Student: The target is a bacterial arsenate reductase family protein: MDFYHYPKCGTCRKASRWLQEHSIEVKAIDIVQDPPSKNRLKDYHERSGRELKAFFNTSGQSYRQGGFKDKLATMSNAQMLEALANDGKLIKRPLLDTGERVFVGFREEDYEALR

The starting minibinder is: GAVAELRAQLRNLRRQRTTLRQELTTGQRIARATRGEKTELANDAQQAVHNAKANRPPTTRLIRQTQRALRRGATGAEAREVLRTIQRSQRAMP

A model of the two together, with the target as the first chain:
Amino acid sequence: MDFYHYPKCGTCRKASRWLQEHSIEVKAIDIVQDPPSKNRLKDYHERSGRELKAFFNTSGQSYRQGGFKDKLATMSNAQMLEALANDGKLIKRPLLDTGERVFVGFREEDYEALR
Amino acid sequence: GAVAELRAQLRNLRRQRTTLRQELTTGQRIARATRGEKTELANDAQQAVHNAKANRPPTTRLIRQTQRALRRGATGAEAREVLRTIQRSQRAMP
Repeated sequence: MDFYHYPKCGTCRKASRWLQEHSIEVKAIDIVQDPPSKNRLKDYHERSGRELKAFFNTSGQSYRQGGFKDKLATMSNAQMLEALANDGKLIKRPLLDTGERVFVGFREEDYEALR
Repeated sequence: GAVAELRAQLRNLRRQRTTLRQELTTGQRIARATRGEKTELANDAQQAVHNAKANRPPTTRLIRQTQRALRRGATGAEAREVLRTIQRSQRAMP
């Protein structure tokens, strides 16, 4: 399972601790250094059951600098995917590809399905 | 030109400082209301507080540096150097 994270992210540390405590092994990938491709993000969106706007890191510098608070409502899915693919700091983390489903952020109710 | 771009960046940095203050205030209120919860809302609020606290000091420093450069009549190479500092510092923010 691919676990996209950012080492300095508190939520990512909580998710990692939860996985370790439950003996669940993942391949940790730095989302800034090795972000998922546009095609992979499209696949992740389809397997997440979440709206694509949920993939945006709204507290991050890239979100702020890009003015996404004001413009997300008028962006198409293609435009959102392009933006996310070009900046790993813009992507909400952690992002867990379980092989079947994709979990966006850390929701313990999602992660309980891994037990 | 470089000076005009530097003035535009100063406006952007001031807007960023205002936004960060609002995010900190809002995040702290939500974090208090969700204390002890393991919800996505609680986690997002704590992350927002953390990011705002980390980003406010460097934003203020960039504002002061940019203001000083403009007050001294920075042109050409000096203005471009300050622009590079802004870019580098912004890229380092979470």

All structures and binding outcomes here come from computation, not measurement.

The binder's Arg91, in helix 3, hydrogen-bonds through its backbone to target Lys89. Is R91E a gain or a loss for binding?

Tutor: Seemingly neither; the prediction is a wash, so the starting design remains the incumbent. Glu91 makes the same bond, which probably tolerates the charge reversal because it comes from the backbone.

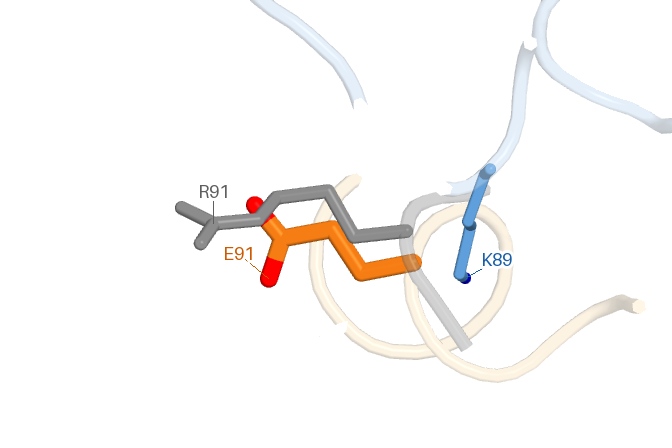
R91E is shown beside target Lys89, with the old side chain gray, the new one orange and the target's residues blue. Here and below, any dashes link polar atoms that lie close in one sampled model; the text goes by what most predictions agree on, which may be fewer bonds.

Student: Next door, binder Gln90 hydrogen-bonds to target Gln61. Does Q90F retain, exceed or fall short of the incumbent's binding?

Tutor: It is predicted to exceed it, and Q90F is carried forward. Phe90 lies against target Gln61 and Gln65, and its backbone bonds to Lys89. Covering those glutamines with a ring may be worth more than a hydrogen bond that competes with water.

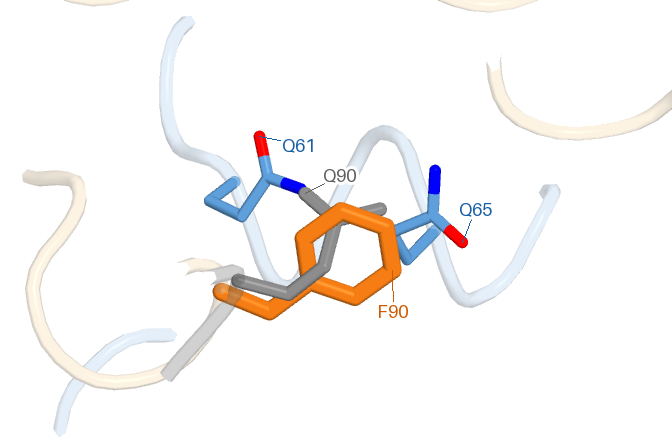
Q90F is shown with target Gln61 and Gln65.

Student: In helix 2, binder His50 only grazes target Lys8. Is the H50E variant worse at binding than the incumbent?

Tutor: No, it is modelled as better and becomes the incumbent. Glu50 hydrogen-bonds to the backbone of target Gly10 and forms a salt bridge with Arg13. These likely outweigh the packing lost between binder Phe90 and target Gln61.

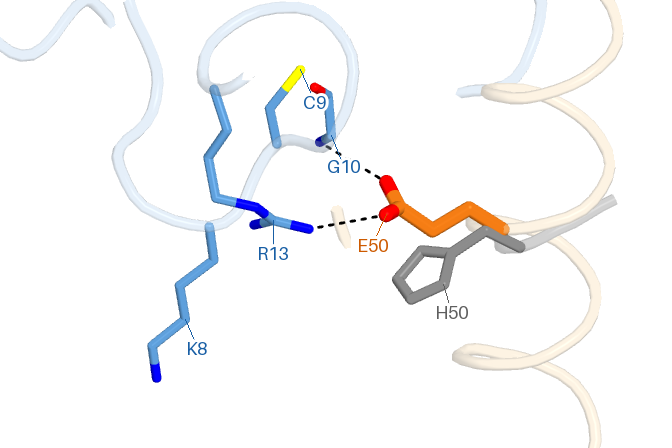
H50E appears with target Lys8, Cys9, Gly10 and Arg13.

Student: Binder Glu40, also in helix 2, forms salt bridges with target Arg50 and Lys92 and rests against Arg107. Is E40K a gain or a loss?

Tutor: A large predicted loss, so Glu40 stays. The variant cannot be placed reliably on the target, leaving its contacts unknown. Repulsion between lysine and that positive patch is a plausible cause.

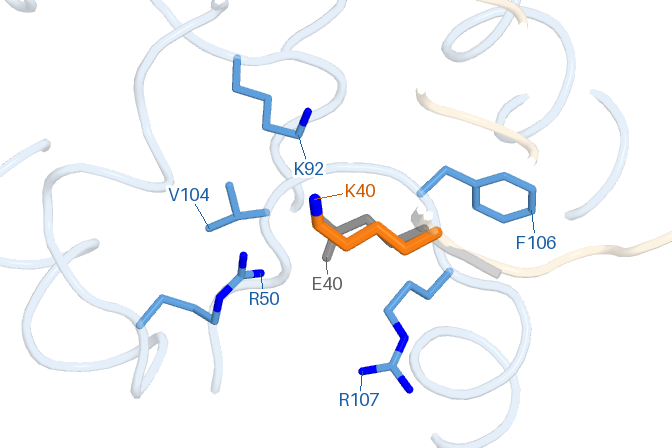
E40K is drawn with target Arg50, Lys92 and Arg107.

Student: Binder Glu50 engages the target's Gly10 backbone and Arg13. How does E50L measure up to the incumbent?

Tutor: Its computed binding falls far short, and Glu50 stays. Leu50 merely brushes target Gly10. Binder Gln47 loses a hydrogen bond to target Thr11, though it gains packing against Cys9, and binder Phe90 regains target Gln61. Such packing apparently cannot replace the polar bonds that leucine gives up.

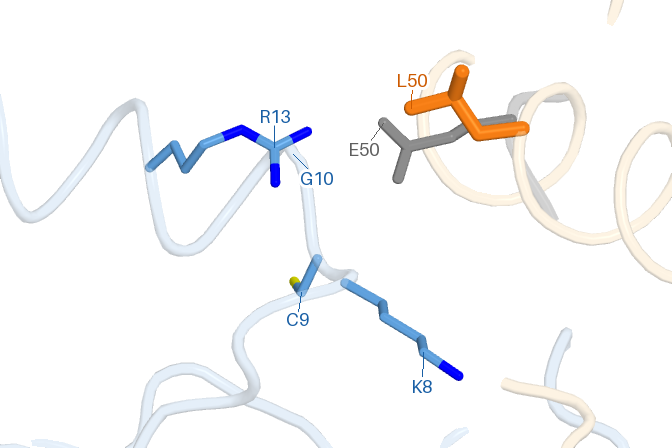
E50L is shown with target Lys8, Cys9, Gly10 and Arg13.

Student: Binder Gln47, in helix 2, hydrogen-bonds to both the backbone and side chain of target Thr11. Is Q47E worse?

Tutor: No, it is predicted to be equivalent, and Gln47 stays. Glu47 keeps only the bond to the side chain. A negative charge near this basic surface might offset the missing bond.

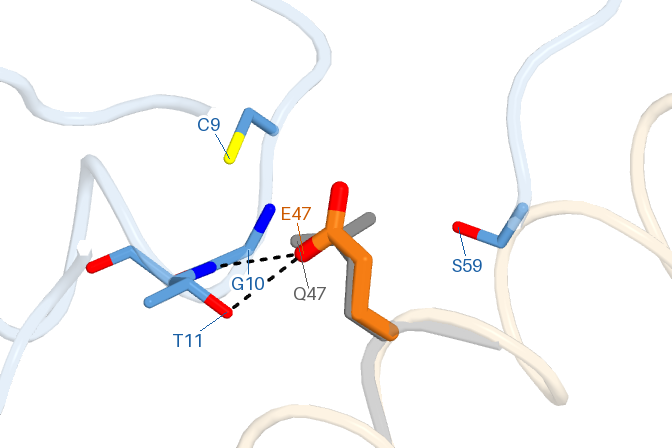
Q47E appears with target Cys9, Gly10, Thr11 and Ser59.

Student: A turn along, binder Asn51 hydrogen-bonds to the backbone and side chain of target Ser59. Is N51S a gain or a loss, in your view?

Tutor: A wash in the predictions, so Asn51 remains. Ser51 keeps the bond to the backbone and nestles against target Ser59, which seems an adequate substitute.

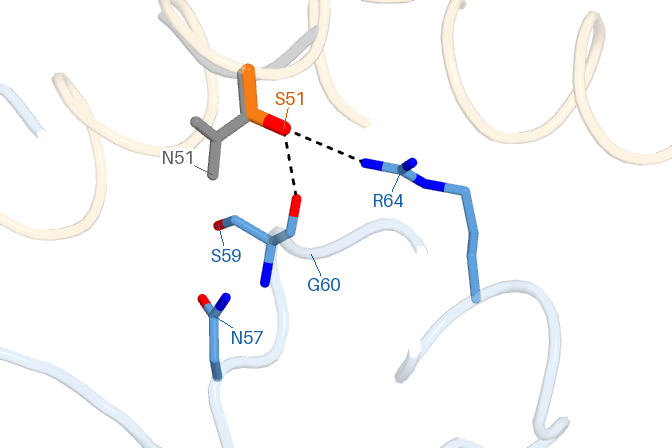
N51S is drawn with target Asn57, Ser59, Gly60 and Arg64.

Student: Binder Asn55, further along helix 2, has only faint contact with target Gln61 and Arg64. Does N55S retain, exceed or fall short of the incumbent's binding?

Tutor: It exceeds it in the modelling and is carried forward. Ser55 has no consistent target contact, while binder Phe90 again meets target Gln61. A smaller residue may let the neighbouring interface settle, but its own contacts do not explain the gain.

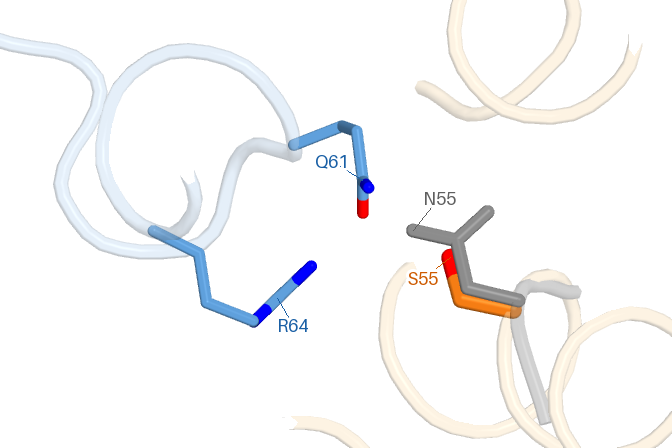
N55S is shown with target Gln61 and Arg64.

Student: Back to binder Glu40, paired with target Arg50 and Lys92 and lying against Arg107. Is E40F worse than the incumbent?

Tutor: No, its expected binding is about equal, and Glu40 is kept. Phe40 spreads across target Arg50, Gly105, Phe106 and Arg107. Aromatic rings sit well against arginines, so packing may compensate for the salt bridges. Unlike lysine, it brings no opposing positive charge.

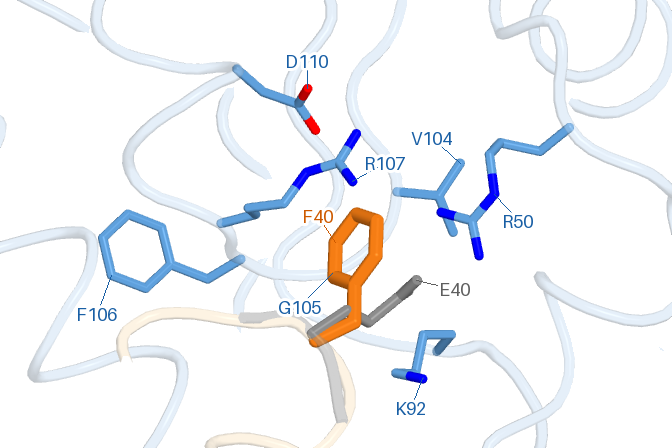
E40F appears with target Arg50, Lys92, Gly105, Phe106 and Arg107.

Student: In helix 1, binder Gln16 hydrogen-bonds to target Gln61 and Gln65 and leans on Arg64. Does Q16L bring a gain or a loss?

Tutor: A predicted loss, so Gln16 stays. Leu16 only rests against target Gln61, and binder Thr19 loses its contact with target Arg64, although binder Glu23 gains packing there. The likely cost is the amide, which can both donate and accept hydrogen bonds.

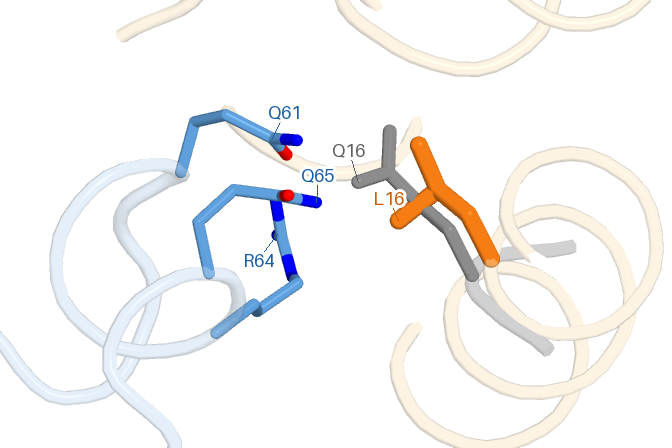
Q16L is drawn with target Gln61, Arg64 and Gln65.

Student: With Ser55 now in the binder, its Gln47 still bonds to the backbone and side chain of target Thr11. How does Q47E compare on this background?

Tutor: It retains the computed binding, and the incumbent is unchanged. Glu47 again bonds only to the side chain of target Thr11, suggesting that either polar group serves here.

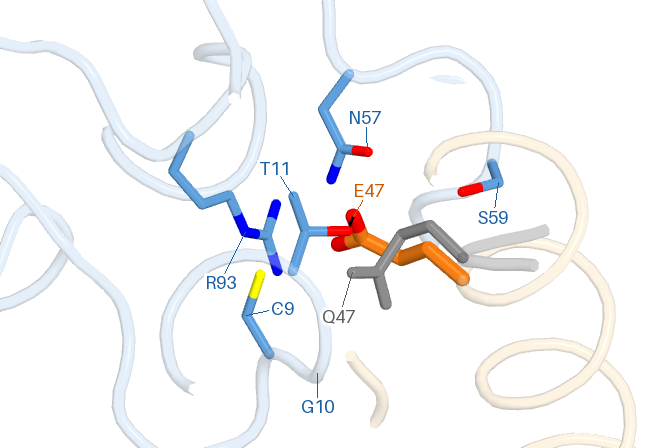
Q47E is shown with target Thr11, Asn57, Ser59 and Arg93.

Student: Binder Ser55 has no lasting contact with the target. Is the S55E variant worse at binding?

Tutor: Yes, it is predicted to be far worse, and Ser55 stays. Glu55 forms a salt bridge with target Arg64, so the contacts alone do not account for the loss. Perhaps a longer side chain crowds this spot, or competes for an arginine that helix 1 already uses. Crowding would also fit serine's advantage over asparagine.

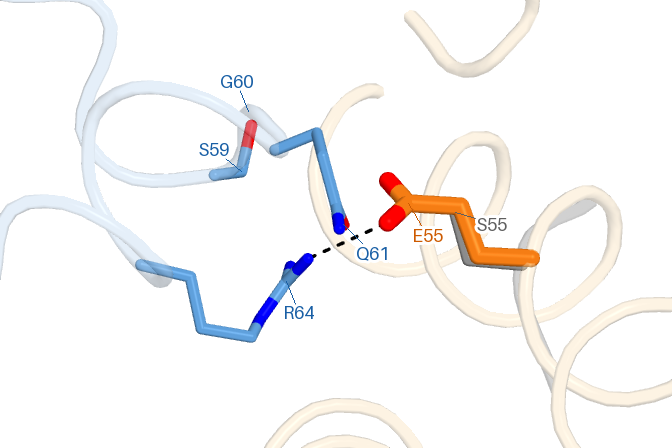
S55E appears with target Ser59, Gly60, Gln61 and Arg64.

Student: In the binder's tail, Met93 sits against target Gln61 and bonds through its backbone to Lys89. Is M93L a gain or a loss?

Tutor: Neither, by prediction, so Met93 remains. Leu93 preserves both contacts, presumably because it is similarly sized and also hydrophobic.

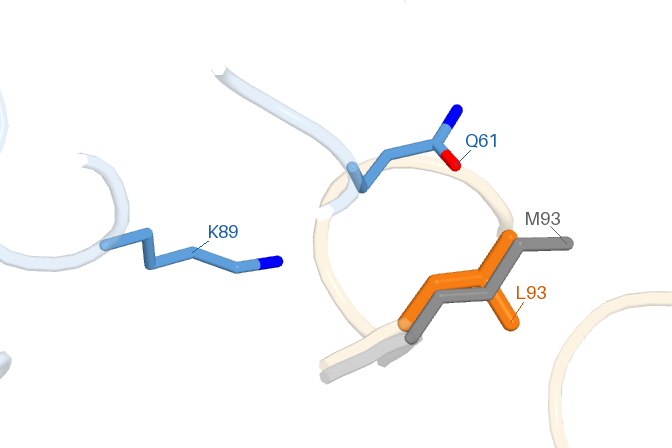
M93L is drawn with target Gln61 and Lys89.

Student: Binder Glu23, in helix 1, forms a salt bridge with target Arg64. Does E23F match, exceed or fall short of the incumbent?

Tutor: Its modelled binding falls short, and Glu23 stays. Phe23 lies against target Ser59, while binder Asn51 loses its own packing there. The ring appears to sacrifice a charge pair just to take over an existing contact.

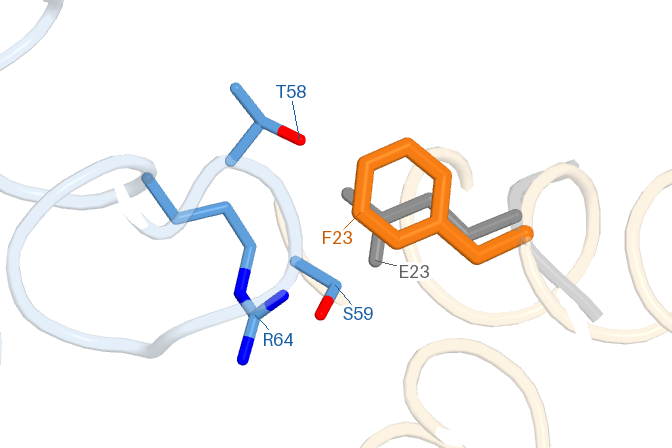
E23F is shown with target Thr58, Ser59 and Arg64.

Student: E23Y replaces that same binder glutamate, the partner of target Arg64. Is this variant worse than the incumbent?

Tutor: Yes, far worse in the predictions, so Glu23 is again kept. Tyr23 hydrogen-bonds to the backbone of target Thr58 and touches Ser59 and Arg64. Both rings remove the salt bridge and add bulk, and their new contacts seem unable to repay that.

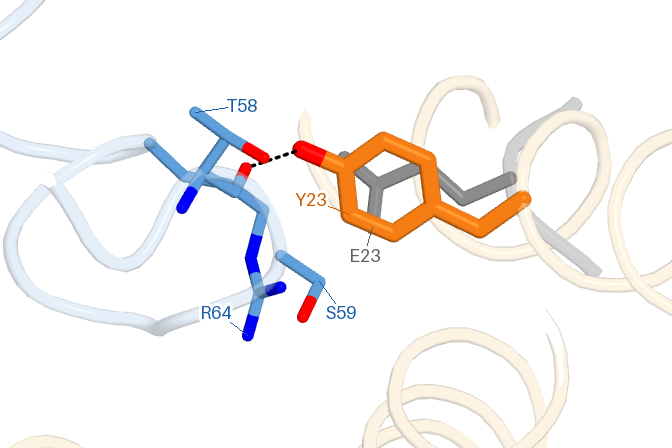
E23Y appears with target Thr58, Ser59 and Arg64.

Student: Binder Gln46, in helix 2, hydrogen-bonds to target Lys14. Would you call Q46H a gain or a loss?

Tutor: A computed wash, and Gln46 remains. His46 hardly reaches target Lys14, so the original bond probably contributes little.

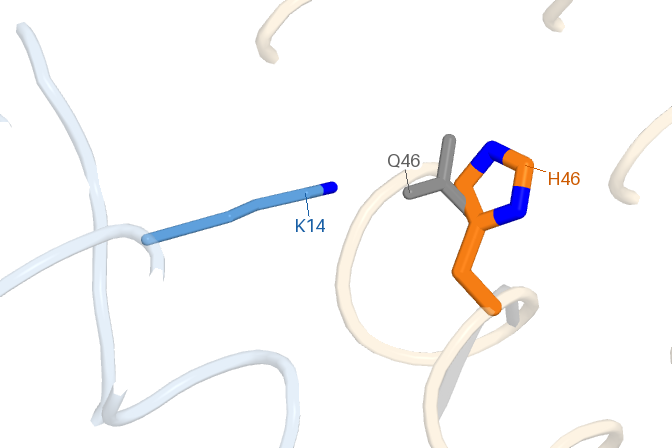
Q46H is drawn with target Lys14.

Student: Binder Gln16 still bonds to target Gln61 and Gln65 and contacts Arg64. Does Q16F retain, exceed or fall short of the incumbent's binding?

Tutor: It is predicted to fall far short, so Gln16 stays. Phe16 presses against target Gln61 and Arg64 without hydrogen bonds. Binder Asn12 loses its bond to target Gln65, and binder Thr19 and Asn51 lose packing, though binder Glu23 and Gln47 gain some. As with leucine, the amide is gone, and the bigger ring may also unsettle the surrounding interface.

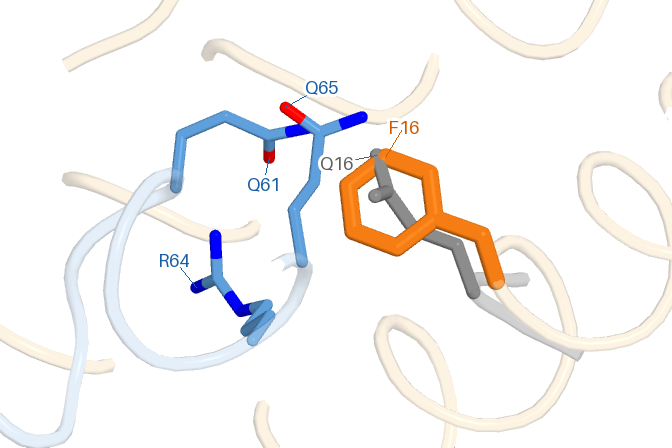
Q16F is shown with target Gln61, Arg64 and Gln65.

Student: Which design comes out best overall?

Tutor: The one carrying the changes Q90F, H50E and N55S. Its predicted binding is far better than the start's, and its interface is modelled with confidence: GAVAELRAQLRNLRRQRTTLRQELTTGQRIARATRGEKTELANDAQQAVENAKASRPPTTRLIRQTQRALRRGATGAEAREVLRTIQRSFRAMP

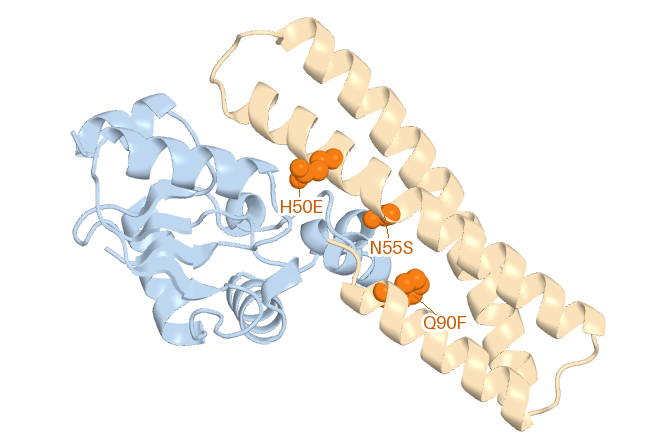
The final complex shows the target in pale blue and the binder in pale orange, with the side chains changed by Q90F, H50E and N55S as orange spheres.

Student: What does this target want from a binder?

Tutor: The predictions favor well-placed polar partners: binder Glu50 for target Arg13 and the Gly10 backbone, binder Glu23 for target Arg64, and binder Gln16 for target Gln61 and Gln65. They also favor phenylalanine at binder position 90 against those glutamines, and a small serine at 55. Binder position 40 accepts glutamate or phenylalanine against the basic patch, while 46, 47, 51, 91 and 93 tolerate the changes tried. Other contacts, such as binder Asp44 with target Lys92, remain untested.

On the binder, the predictions argue against lysine at 40, leucine at 50, hydrophobic replacements at 16, aromatic rings at 23 and glutamate at 55, even when the new side chain makes an attractive-looking contact.